The binder covered a surface made largely of loops on a 2'-5' RNA ligase from Sphingomonadales, where arginines and exposed backbone lay alongside prolines and other nonpolar side chains. Binding outcomes here came from scoring predicted structures, with nothing measured.

The target sequence: MSEPPATAQGGGEAAPVRRPPLLVTGELPPDILAWADGLRRAHFPPERNRLRAHVTLFHALPNGVEAELRQVLGELAGAPPPAAQISGLMKLGGGTALAIDCPDLVTLHGRIADRMHGLLTRQDAQPLKLHITIQNKVTSEAARKLQAELGPTLEPRAFRFHGFGLYAYEDGLWRPIRNFAFRG

The starting minibinder, 72 residues long: DIDYEEFIKELKELLKEYGHTPEEIDELVSAVRKYAPGMKTVAELYARLSPHFSERKLLDIIALALYIDQGG

Predicted complex (target, then binder):
Amino acid sequence: MSEPPATAQGGGEAAPVRRPPLLVTGELPPDILAWADGLRRAHFPPERNRLRAHVTLFHALPNGVEAELRQVLGELAGAPPPAAQISGLMKLGGGTALAIDCPDLVTLHGRIADRMHGLLTRQDAQPLKLHITIQNKVTSEAARKLQAELGPTLEPRAFRFHGFGLYAYEDGLWRPIRNFAFRG
Amino acid sequence: DIDYEEFIKELKELLKEYGHTPEEIDELVSAVRKYAPGMKTVAELYARLSPHFSERKLLDIIALALYIDQGG
Repeated sequence: MSEPPATAQGGGEAAPVRRPPLLVTGELPPDILAWADGLRRAHFPPERNRLRAHVTLFHALPNGVEAELRQVLGELAGAPPPAAQISGLMKLGGGTALAIDCPDLVTLHGRIADRMHGLLTRQDAQPLKLHITIQNKVTSEAARKLQAELGPTLEPRAFRFHGFGLYAYEDGLWRPIRNFAFRG
Repeated sequence: DIDYEEFIKELKELLKEYGHTPEEIDELVSAVRKYAPGMKTVAELYARLSPHFSERKLLDIIALALYIDQGG
């Protein structure tokens, strides 16, 4: 199951000159997705929560590389599903994320990044820190409270990523383009 | 809806974190204030900035705006 897209009808007009940027995710298995999304629904302010739980690999790539990106993702999806573990919490200042250890996905991400040389934003050029955001846009006090309450009770969870997700950002929503299942 | 002044504050912090110089930050933030005053959504920001920015500069801002709005 690919990352569920945010849904909304954008009625506003402002025809941008440029085609929308692309995003790439690591796709979670359904049980991990449901569990993490449950935490997100519980702790993310509901008026600000527009997406299901997700793992972002690249936040914005130029639309013009879509054909090359599809080829790269399809090639690298020949790998076995990367083994991962929820390893703890990651502090976001005004929020909390689940931290993920998955060295094989970090390696695959690096290979994608190498093929996108010169096209990465500064954010996407940073070392990858795999995470699932479950809370943001709260006070630092609320974030620290959740971290203190959840951290000691959080059990490690092993899983495998199911694939790459490719999306376009359109009118505040993630429009799915294609899911690339790991086949190895 | 985005709290505009809180968004500007977070944007400055992230631009600095990702290695933009103070001069680049001032230029980018001034452009956001000029072309997208009081914007409420990232979609609005994208539309208003798009005619005025190169694709690279636009993506640097929009990626951070999406990150701010969506919580990573």

Let's get our bearings. The binder's fourth helix ran past target Pro21, Pro62 and Thr121 to Gln123, and its tail reached target Thr133. Its first two helices and their connecting loop gathered around target Arg122, while the third helix met target Tyr169. Each mutant was compared with the baseline, the best design up to that point.

## Ala63Gly

Ala63Gly, in the fourth helix, gave a better predicted binder and became the baseline. Alanine had grazed target His59, Ala60, Thr121 and Gln123, whereas glycine brushed only Ala60 and Gln123. A backbone hydrogen bond to target Thr133 also passed from binder Gly71 to Gly72. Glycine usually costs helix stability, but removing the methyl group may have eased a tight fit.

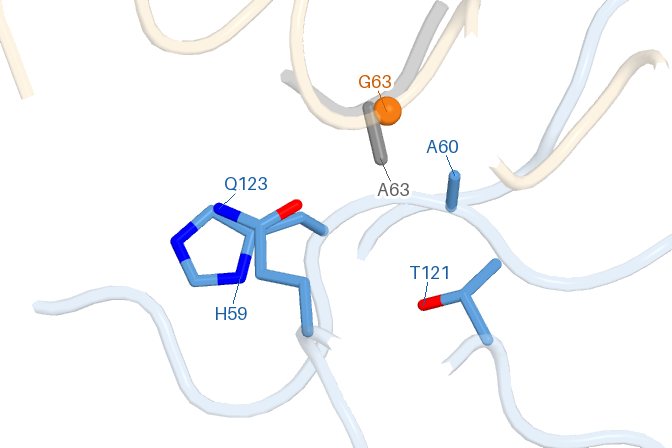
Ala63Gly, with the old side chain gray, the new residue orange, and target His59, Ala60, Thr121 and Gln123 blue. Here and below, any dashes link polar atoms that lie close in one sampled model; the text follows the consensus of the predictions, so the two can differ.

## Tyr46Leu

The predicted effect of Tyr46Leu, in the third helix, was neutral. Tyrosine had rested against target Arg18, Arg19 and Pro21 and hydrogen-bonded to the Arg19 backbone. Leucine only skimmed that loop, suggesting that those contacts were dispensable. The baseline stayed.

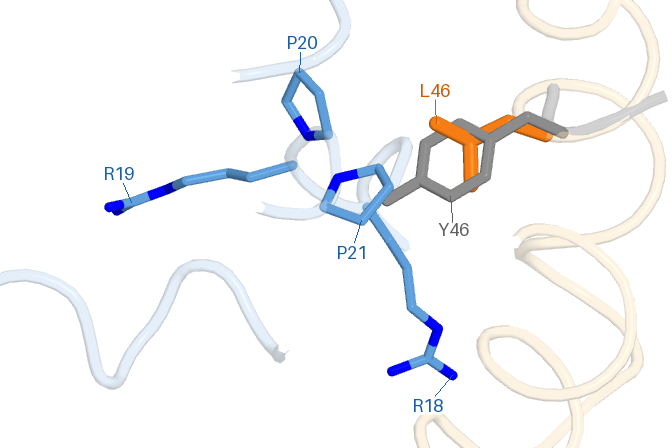
Tyr46Leu beside target Arg18 through Pro21.

## Lys9Glu + Gly71Glu

Lys9Glu + Gly71Glu matched the baseline in silico and was set aside. Position 9, in the first helix, made no lasting target contact either way. In the tail, Glu71 traded glycine's backbone hydrogen bond to target Asn136 for contact with target His54 and a hydrogen bond to Thr56. Gains and losses may have cancelled.

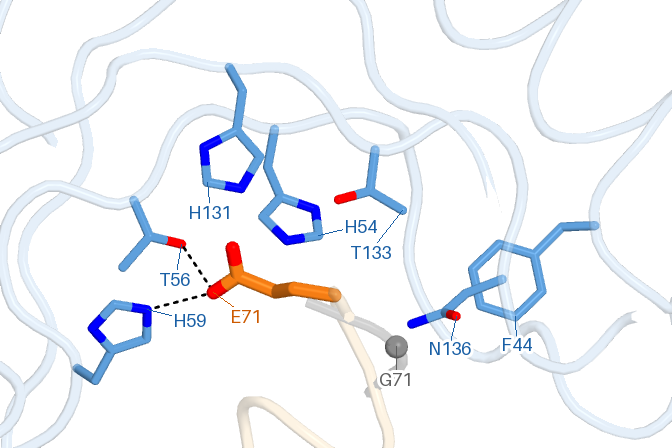
Gly71Glu among target residues including His54, Thr56 and Asn136.

## Asp69Tyr

Asp69Tyr, late in the fourth helix, was a poorer predicted binder and was dropped. Aspartate had formed a salt bridge with target Arg50. Tyrosine still touched and hydrogen-bonded to that arginine, but it carried no charge, probably a disadvantage beside this basic patch.

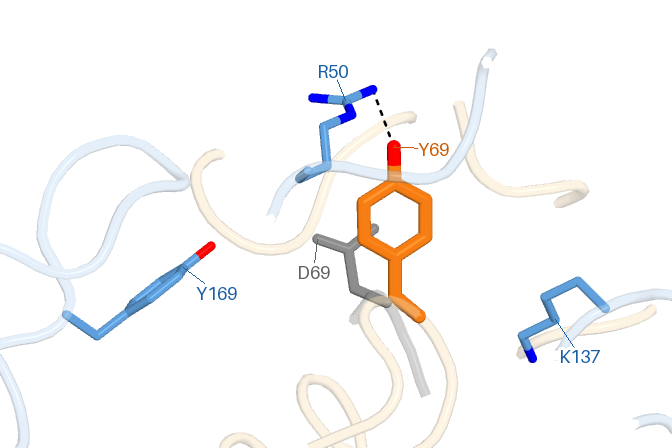
Asp69Tyr with target Arg50, Lys137 and Tyr169.

## Tyr18Phe

Tyr18Phe, in the first helix, was about level by the score, leaving the baseline unchanged. Both rings lay against target Arg122, Gln123 and Gln126, so the hydroxyl apparently contributed little.

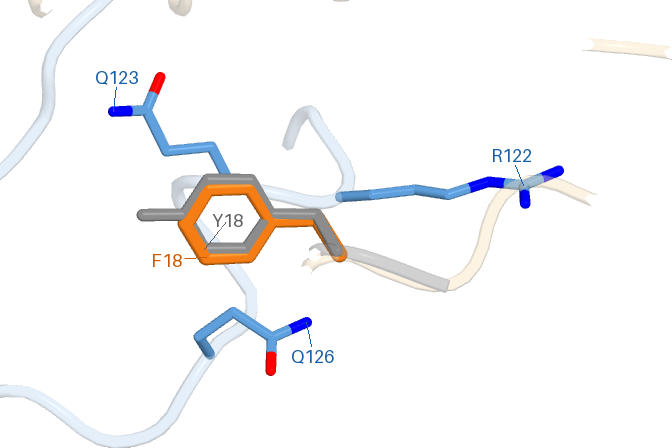
Tyr18Phe next to target Arg122, Gln123 and Gln126.

## Glu24Ile + Arg56Gln

Glu24Ile + Arg56Gln had no clear predicted effect and was not kept. In the second helix, isoleucine gave up glutamate's salt bridge to target Arg122. In the fourth, glutamine hydrogen-bonded to the backbone of target Leu120, where arginine had reached Gly118. Neither charge seemed essential, although the mutations could have offset each other.

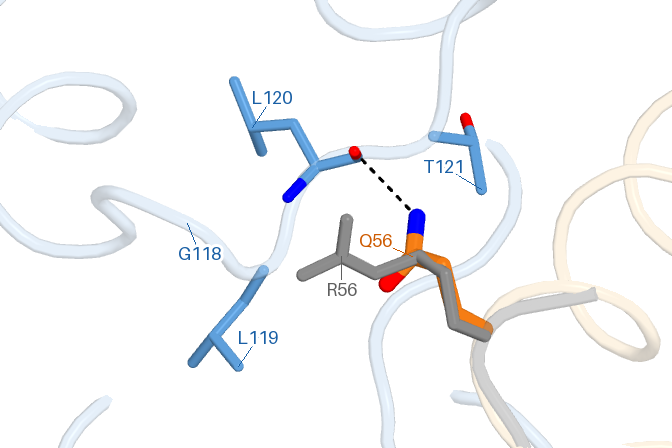
Arg56Gln alongside target Gly118 through Thr121.

## Leu64Gln + Gln70Trp

Leu64Gln + Gln70Trp, both in the fourth helix, underperformed in silico and was discarded. Position 64 stayed against target Gln123 despite turning polar. Trp70 kept a backbone hydrogen bond to target Arg40 and gained contacts with Arg50, Gly172 and Leu173, but lost glutamine's hydrogen bond to target Trp174. Either polarity at 64 or bulk at 70 could have been responsible.

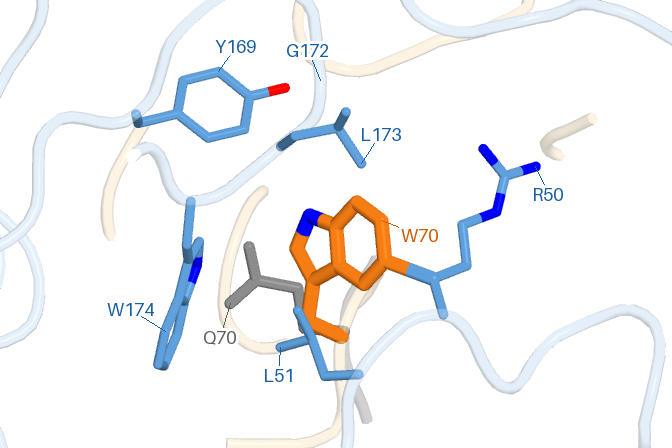
Gln70Trp among target residues including Arg50, Leu51 and Trp174.

## His20Ile

His20Ile, in the loop after the first helix, was a comparable predicted binder, and the baseline stood. Both side chains leaned on target Arg122. That arginine lost its hydrogen bond to binder Gly19 but gained a salt bridge with binder Asp60, perhaps an even exchange.

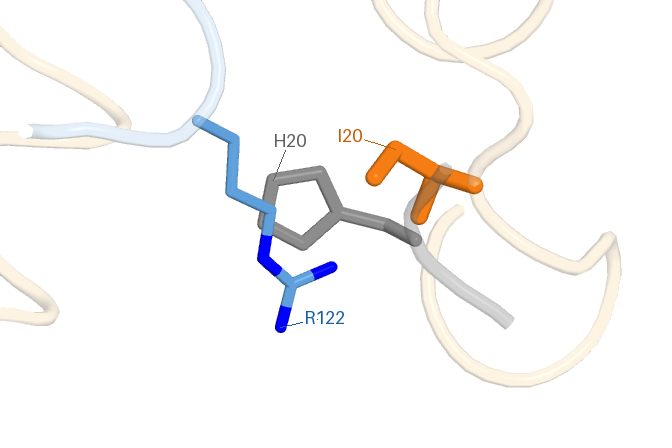
His20Ile beside target Arg122.

## Arg56Lys

Arg56Lys roughly tied with the baseline by the score and was not adopted. Lysine kept the positive charge on the fourth helix but lost the hydrogen bond to the target Gly118 backbone, merely brushing Gly118 and Leu120. That bond therefore appeared to matter little.

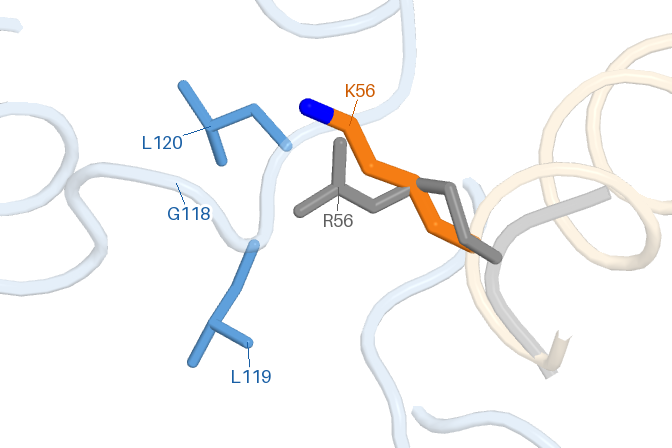
Arg56Lys near target Gly118, Leu119 and Leu120.

## Asp60Glu

The predicted effect of Asp60Glu was large and positive, and it joined Ala63Gly in the baseline. Notice that the direct contacts did not explain this: both acids sat against target Thr121 and hydrogen-bonded to the Arg122 backbone. Nearby on the fourth helix, however, binder Leu59 gained contacts with target Ala60 and Leu61, and binder Leu64 gained a backbone hydrogen bond to target Gln123. The extra methylene may have let the helix settle better, even though the tail lost hydrogen bonds.

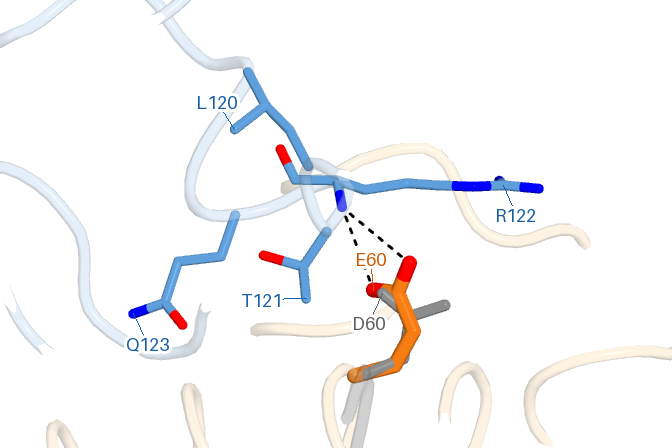
Asp60Glu with target Leu120 through Gln123.

## Leu59Phe

Leu59Phe, one position earlier in that helix, was far inferior by the score and was rejected. Leucine had nestled among target Pro21, Ala60, Leu61 and Pro62; phenylalanine lost the Ala60 contact. Backbone hydrogen bonds from binder Leu64 to target Gln123 and from binder Ile68 to target Asn136 also disappeared. The ring was plausibly too bulky and displaced the helix.

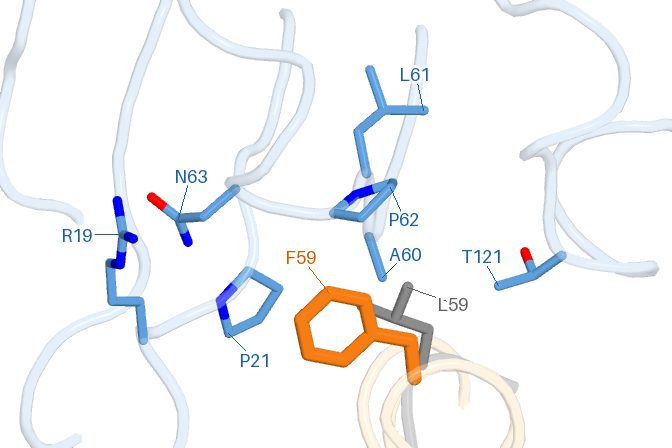
Leu59Phe amid target residues including Pro21, Ala60, Leu61 and Pro62.

## Tyr18Arg + Glu60Asp

Tyr18Arg + Glu60Asp gave a poorer predicted binder, so the baseline held. In the first helix, Arg18 hydrogen-bonded to target Gln123 and still touched Gln126, but lacked the ring's contact with Arg122. Binder Asp60 formed a salt bridge with that arginine while losing contact with target Thr121. Undoing the favorable Asp60Glu mutation could account for the decline, which left the role of Tyr18Arg uncertain.

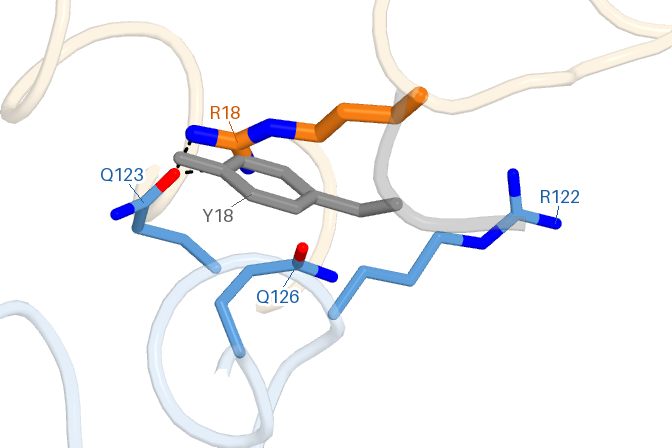
Tyr18Arg near target Arg122, Gln123 and Gln126.

## Gly19Val

Gly19Val, in the loop between the first two helices, had a strongly negative predicted effect and was not retained. Its backbone hydrogen bond to target Arg122 survived, so the local contact offered no explanation. Farther away, binder Ile68 lost a hydrogen bond to target Asn136, and binder Gln70 lost those to target Arg40 and Arg48. Perhaps the turn needed a backbone shape that glycine adopts easily and branched valine resists.

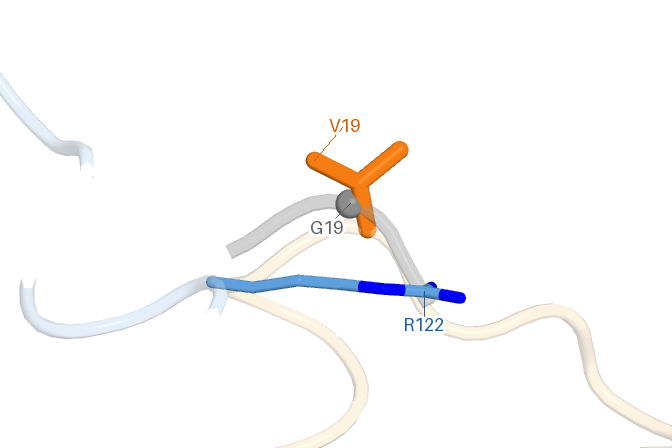
Gly19Val next to target Arg122.

## Phe53Leu + Leu64Val

Phe53Leu + Leu64Val outperformed the baseline in silico, and both mutations were carried forward. In the loop before the fourth helix, position 53 lost its backbone hydrogen bond to target Arg18 and no longer held any persistent contact. Within the helix, Val64 preserved leucine's packing and backbone hydrogen bond with target Gln123. Binder Tyr18 gained a backbone hydrogen bond to target Gln126. Smaller side chains may have improved the fit, but the contacts gave no clear reason, and neither mutation was tested alone.

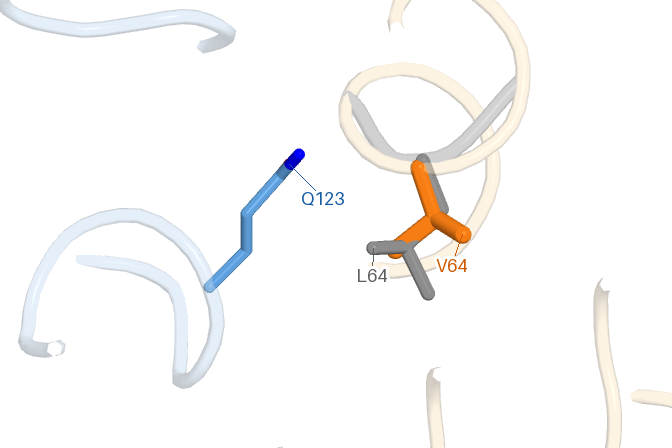
Leu64Val beside target Gln123.

## Leu66Phe

Leu66Phe, in the fourth helix, performed like the baseline in silico and was left out. Either side chain lay against target Tyr169, though binder Val42 lost its contact with that tyrosine in the mutant. The site seemed to accept a larger nonpolar group without rewarding it.

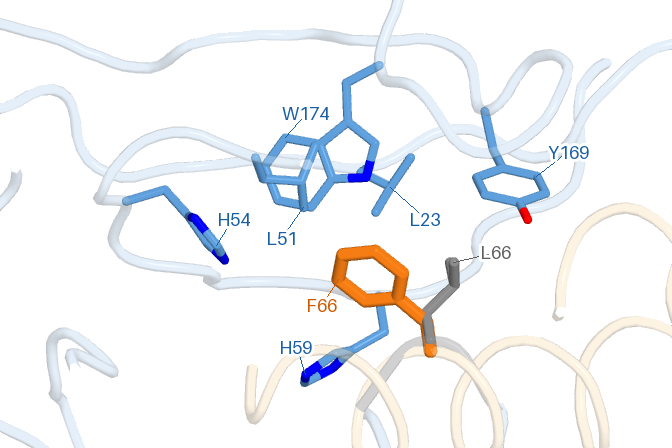
Leu66Phe among target residues including Leu23, Tyr169 and Trp174.

## What the predictions favored

The best design of the series carried Phe53Leu + Asp60Glu + Ala63Gly + Leu64Val and was a far better predicted binder than the start, with a confidently modelled interface.

Its sequence: DIDYEEFIKELKELLKEYGHTPEEIDELVSAVRKYAPGMKTVAELYARLSPHLSERKLLEIIGVALYIDQGG

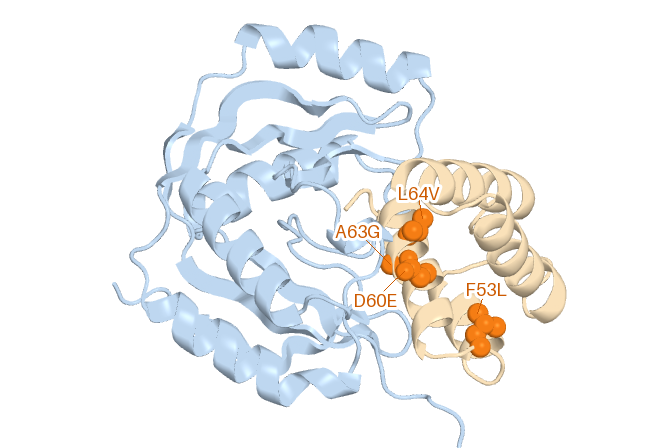
The whole final complex, with the target pale blue, the binder pale orange, and side chains that differ from the start as orange spheres.

So what did this target want from a binder? The predictions favored a closely fitted fourth helix. That meant leucine at 59 against target Pro21 and Ala60 to Pro62, glutamate rather than aspartate at 60 beside target Thr121 and Arg122, and glycine at 63 near target Gln123. Valine at 64 was favored together with leucine at 53. Farther along, aspartate at 69 suited target Arg48 and Arg50, and the best design kept Gln70 and a glycine tail that hydrogen-bonded through its backbone.

Around target Arg122, the predictions favored glycine at binder position 19 and accepted either tyrosine or phenylalanine at 18. Binder positions 20, 46, 56 and 66 tolerated the replacements tried. The choices to avoid were phenylalanine at 59, valine at 19, tyrosine at 69, and glutamine at 64 combined with tryptophan at 70. On this surface, side chains of suitable length and shape seemed to count for more in predicted binding than added bulk.